Our target was a DUF1292 domain-containing protein from Bacteroidota.

Its sequence was: MSTYADLAVGRYYLITENQGEELILVQPMMETSLAIFSILHDAGEEITYWRKKTDPIAEILEELSDEEALAYELMFDEDEADEDWEDD

Our starting antibody Fv, numbered sequentially along each chain, was: VH: EVQLVQSGAEVKKPGESLKISCKGSGYVFVMFTIGWVRQMPGKGLEWMGIIRLYNSKIRYSPSFQGQVTISADKSISTAYLQWSSLKASDTAMYYCARGEVKRQGLDFWGQGTLVTVSS VL: DIQMTQSPSSLSASVGDRVTITCRASQSVGDKLNWYQQKPGKAPKLLIYAADELESGVPSRFSGSGSGTDFTLTISSLQPEDFATYYCQQSYKLTQTFGQGTKVEVK

Every structure and binding outcome here came from a computational prediction, and none was measured.

## Trial 1

With heavy N55D+I58Y+Q104R, predicted binding improved, giving us a new baseline. Heavy I58 had only grazed the target's acidic tail. The tyrosine lay against target E86 and D87, hydrogen-bonded to D88 and paired its backbone with that of E86. That grip probably outweighed a lost salt bridge between heavy R52 and target D79, although the other two mutations, neither in steady contact, may have contributed.

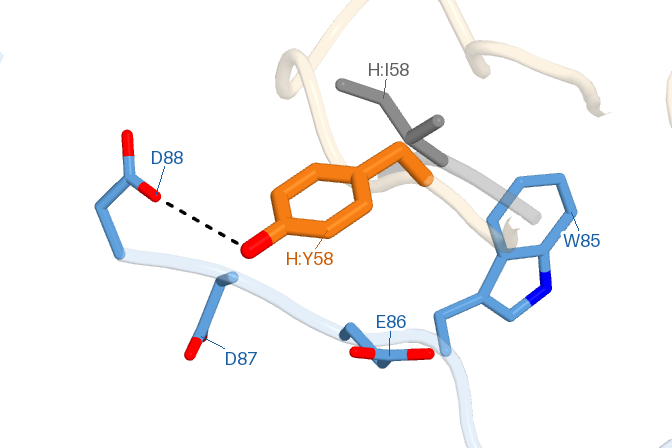
Heavy I58Y is shown beside target W85 through D88, with the old side chain gray, the new one orange and the target's residues blue. These views use one predicted model apiece and draw its polar contacts as dashes; the text follows the consensus of the predictions, so the two can differ.

## Trial 2

Heavy I51N+R52V+V101F rendered the binder less potent in the prediction, so the baseline stayed. Heavy R52 had rested on target W85, heavy I51 had brushed it, and heavy V101 had met target M75. The variant could not be placed reliably, so we could only suspect lost cover for the tryptophan or crowding by the phenylalanine.

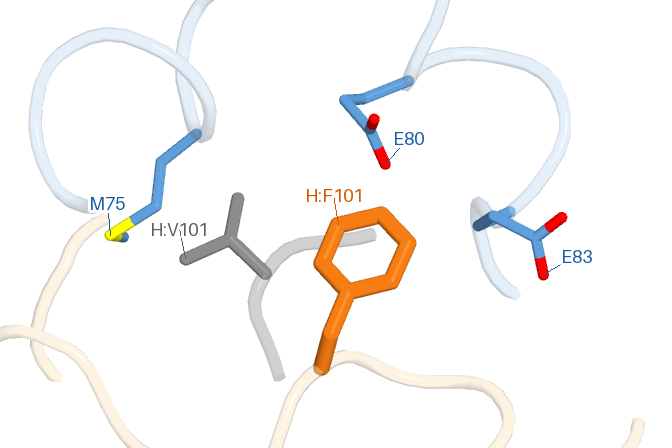
Heavy V101F is shown with target M75, E80 and E83.

## Trial 3

The heavy T33N+E100P + light A50N mutations boosted predicted affinity and were carried forward. The contacts did not explain why: heavy position 33 skimmed target W85 before and after, and the other two had no lasting partner. Perhaps removing a glutamate suited so acidic a target, or proline stiffened the third heavy-chain binding loop, CDR-H3.

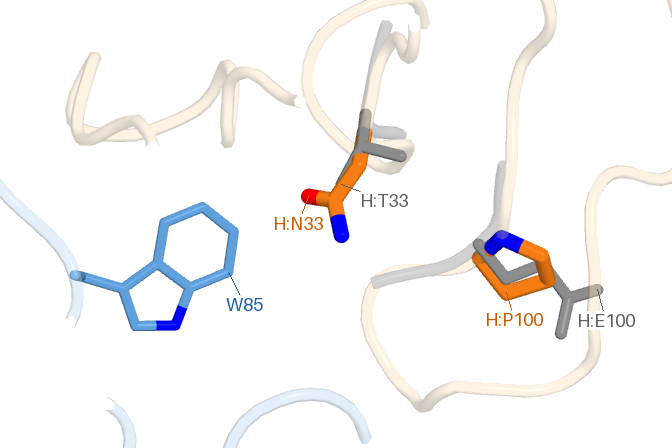
Heavy T33N+E100P is shown with target W85.

## Trial 4

Modelled binding with heavy Y54N+Y58N+V101W worsened sharply, and the baseline stood. Heavy Y54 had leaned on target M75 and F76, heavy Y58 had held the tail, and heavy V101 had touched target M75. No dependable complex emerged. Trading two broad rings for small amides plausibly cost packing surface, though the bulky tryptophan could also have interfered.

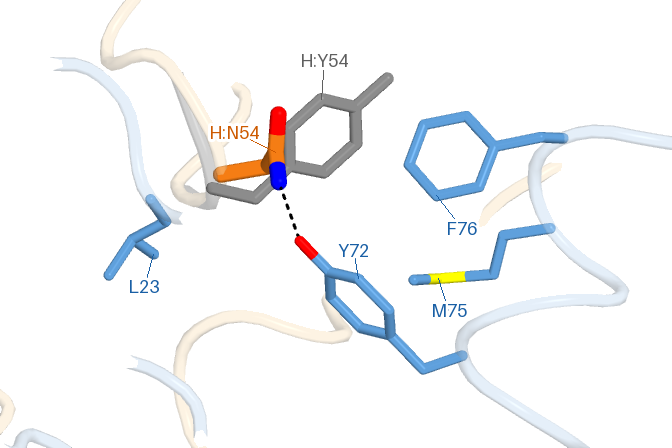
Heavy Y54N appears with target L23, Y72, M75 and F76.

## Trial 5

Heavy M31V+Y58R+R59K made the binder a far weaker predicted partner than the baseline and was dropped. Heavy M31 had spanned A71, Y72 and M75 on the target's helix, where the shorter valine reached only Y72. Heavy R58 kept the backbone bond and formed a salt bridge with target D88, but its packing against E86 and D87 disappeared, as did that of heavy K57. Heavy K59 preserved the bridge to target E86. Apparently, an added charge pair could not make up for the lost packing.

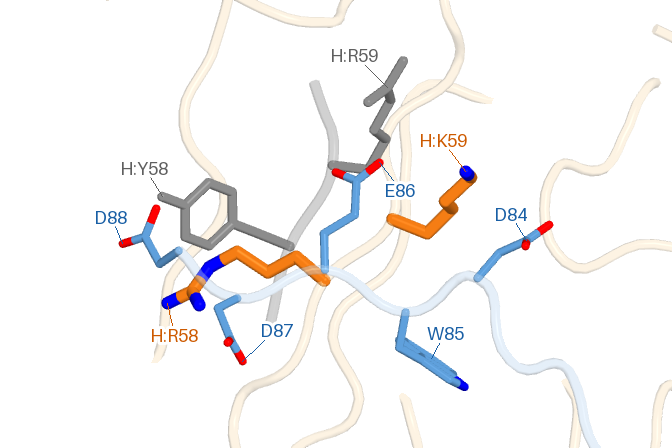
Heavy Y58R+R59K is shown along target D84 through D88.

## Trial 6

The heavy V28T+R52I+Y54N+V101S mutations severely compromised computed affinity, leaving the baseline in place. Heavy V28 had sat against target E62, L64 and E68, heavy R52 against target W85, and heavy Y54 and V101 against target M75. Three of those side chains became more polar, and the arginine lost its charge. Any of these changes might have hurt, but the bound arrangement was too uncertain to say which.

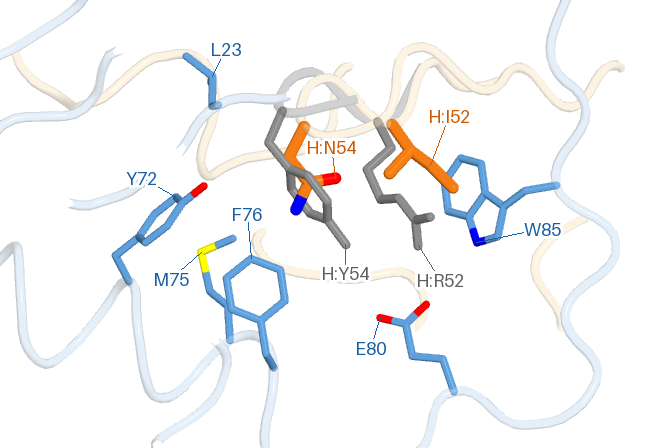
Heavy Y54N+R52I, laid onto the earlier design's pose, is shown with target L23, Y72, M75, F76, E80 and W85.

## Trial 7

Predicted binding with heavy Y54L+R59K + light L94M fell far below the baseline, and the set was discarded. It altered the ring against target M75 and F76, the arginine bridging to target E86, and the leucine beside target D84 and W85. With no trustworthy placement to inspect, we could only infer that keeping hydrophobicity and charge was insufficient when the shapes changed.

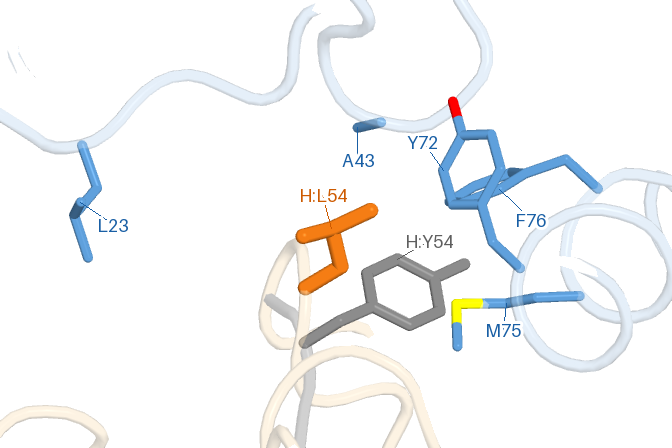
Heavy Y54L appears with target L23, A43, Y72, M75 and F76.

## Trial 8

Heavy Y54M+R59I + light L94M left the binder much less potent in the model, so the baseline remained. The same positions changed, and again no convincing complex formed. Isoleucine could not supply the salt bridge to target E86, and methionine may have replaced the ring at heavy 54 poorly. Notice, though, that light L94M appeared in both trials and was just as much a suspect.

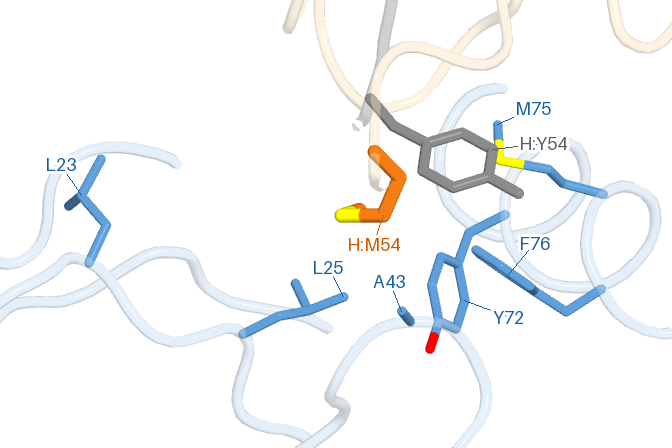
Heavy Y54M appears with target L23, L25, A43, Y72, M75 and F76.

## Trial 9

The heavy I50V+I51V+L53T mutations greatly boosted predicted affinity and entered the baseline. Locally, little happened: heavy V50 still pressed against target W85, heavy V51 still grazed it, and heavy 53 remained without a steady partner.

But the binder shifted on the target. Heavy M31, F32 and N33 gained packing with target L14, M75 and W85, respectively. Heavy V30 let go of target L23, while heavy Y54 left target M75 and F76 and now lay against T16, E22 and L23. The smaller CDR-H2 side chains may together have allowed a better overall fit.

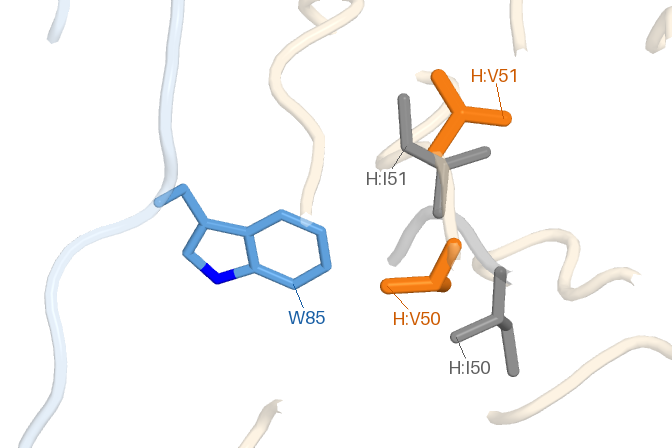
Heavy I50V+I51V is shown beside target W85.

## Trial 10

With heavy N33F+R59K+R103Y, computed binding became much worse, and none of the three was kept. Despite its size, heavy F33 made only glancing contact with target W85, and heavy Y103 loosened the hold on target D77. Heavy K59 still bridged to target E86, but lacked arginine's bridge to E83 and hydrogen bond to the D84 backbone. Arginine's broad, forked tip seemed better able to serve several partners at once.

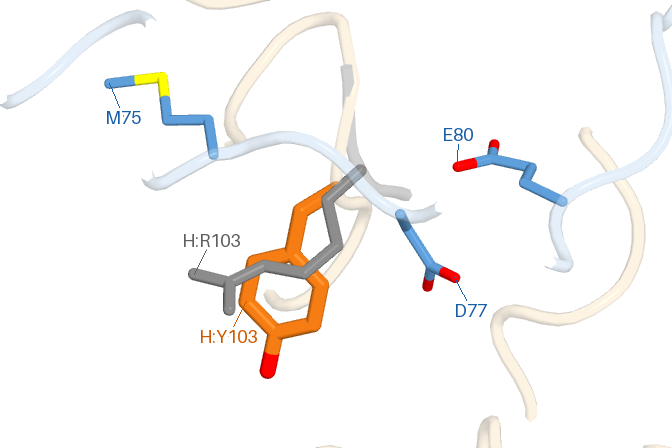
Heavy R103Y is shown with target M75, D77 and E80.

## Trial 11

Heavy N33S+Y58T + light N50A was predicted to render the binder far less potent, and the baseline stayed. Every side chain shrank and gave something up. Heavy S33 lost target W85, heavy T58 retained only the backbone bond to target E86, and light A50 lost the hydrogen bond to target D77. Both asparagines from trial 3, then, had acquired plausibly useful contacts since their arrival.

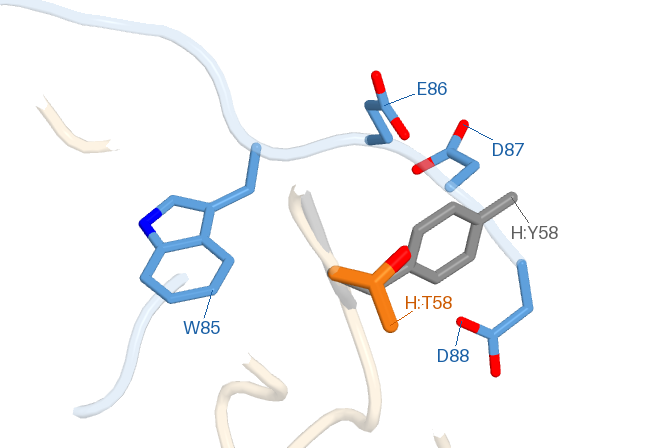
Heavy Y58T is shown along target W85 through D88.

## Trial 12

The heavy V50T+Y54W + light Y92V mutations compromised modelled affinity and were set aside. Heavy T50 stayed against target W85. Heavy W54 reached as far as target L61 but, lacking tyrosine's hydroxyl, lost the hydrogen bond to the target's L23 backbone. Light V92 gave up packing along target D79 through A81 and a backbone bond with A81. Those losses probably outweighed the extra reach.

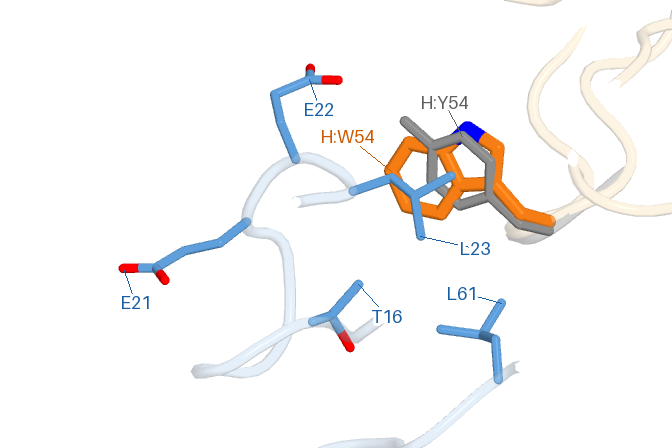
Heavy Y54W appears with target T16, E21, E22, L23 and L61.

## Trial 13

Predicted binding with heavy L106F + light E53N+L94I+T95V improved, and this became the baseline. Only light 94 steadily touched the target, and isoleucine kept leucine's backbone hydrogen bond to target E83 and its packing with E83 and W85. Elsewhere, heavy R59 settled against target W85 and E86, while light K32 and Y92 released target D79. The benefit may have been indirect, through loop support or the removal of another negative charge.

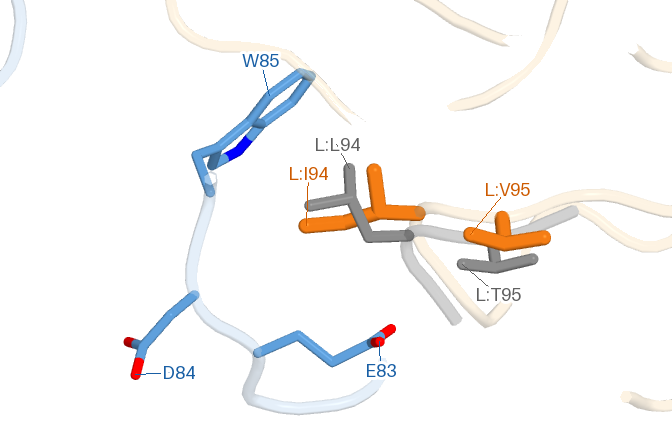
Light L94I+T95V is shown with target E83, D84 and W85.

## Trial 14

Heavy M31I + light N50K+S91K made the binder much less potent in the prediction, so the baseline was unchanged. Heavy M31 had nestled among target L14, L64, A71, Y72 and M75, whereas branched isoleucine met just E68 and Y72. Light K91 gained a salt bridge with target E80, but light K50 lost the hydrogen bond to target D77. As in trial 5, extra positive charge apparently could not offset the contacts lost.

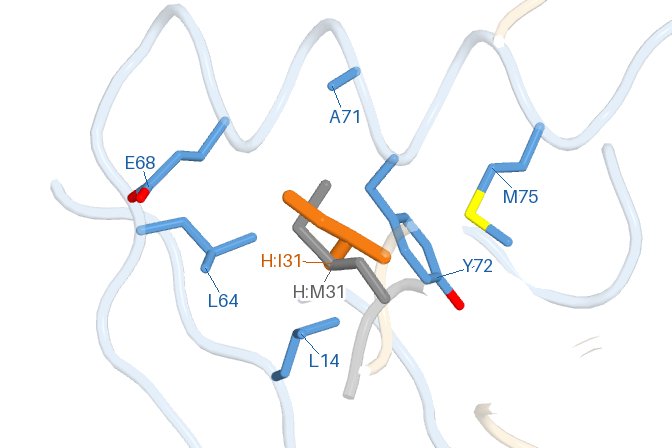
Heavy M31I appears with target L14, L64, E68, A71, Y72 and M75.

## Trial 15

The heavy N33G+V51W+Y58H mutations cut expected affinity steeply and were not adopted. In the baseline, heavy N33 had flanked target W85, heavy V51 had skimmed it, and heavy Y58 had held target E86 through D88. The variant's position was unresolved, leaving lost tail contacts and crowding by the new tryptophan as guesses.

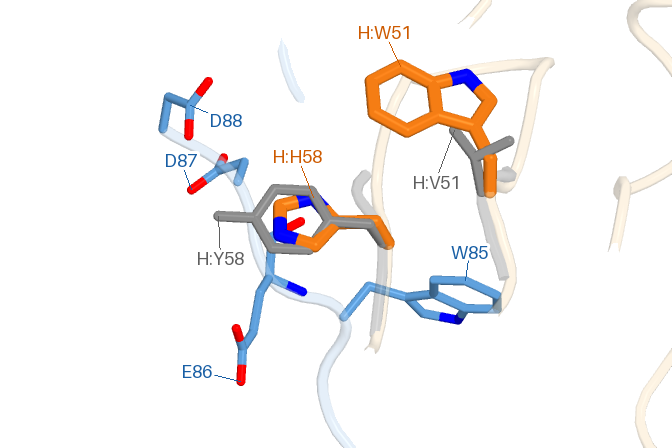
Heavy Y58H+V51W, laid onto the earlier design's pose, is shown with target W85 through D88.

## What the predictions favored

The best design came from trial 13 and carried the mutations of trials 1, 3, 9 and 13. Its predicted binding was far better than at the start, and its interface was modelled with confidence.

Its sequence was: VH: EVQLVQSGAEVKKPGESLKISCKGSGYVFVMFNIGWVRQMPGKGLEWMGVVRTYDSKYRYSPSFQGQVTISADKSISTAYLQWSSLKASDTAMYYCARGPVKRRGFDFWGQGTLVTVSS VL: DIQMTQSPSSLSASVGDRVTITCRASQSVGDKLNWYQQKPGKAPKLLIYNADNLESGVPSRFSGSGSGTDFTLTISSLQPEDFATYYCQQSYKIVQTFGQGTKVEVK

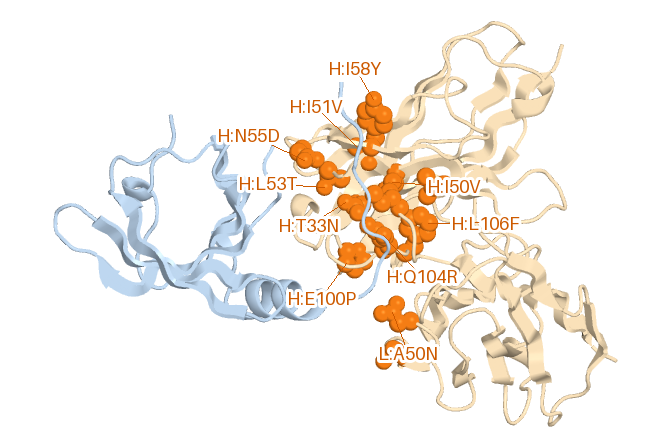
The whole final complex is shown with the target pale blue, the binder pale orange and side chains that differ from the start as orange spheres.

So what did this target want? Since mutations always came in groups, each preference was an inference. First, the predictions favored a long, flexible hydrophobic side chain, methionine, at heavy 31 against the target's helix. They also favored tyrosines that both packed and hydrogen-bonded: heavy Y54 by target L23, heavy Y58 along target E86 through D88, and light Y92 by target A81.

Second, they favored surrounding target W85 with compact side chains at heavy N33, heavy V50 and light I94, alongside the longer heavy R52 and K57. Small residues at heavy 51 and 53 accompanied the largest gain.

Third, they favored well-placed partners for the target's acids. Heavy R52 paired with target E22, heavy R59 with target E83 and E86, heavy R104 with target E80 and E83, and light K32 and N50 with target D77.

What they disfavored were combinations that put a branched residue at heavy 31, replaced those tyrosines or heavy R59, or brought large rings into heavy 33, 51 or 101. Even on so acidic a target, designs that gained a salt bridge while giving up close packing were predicted to bind much worse.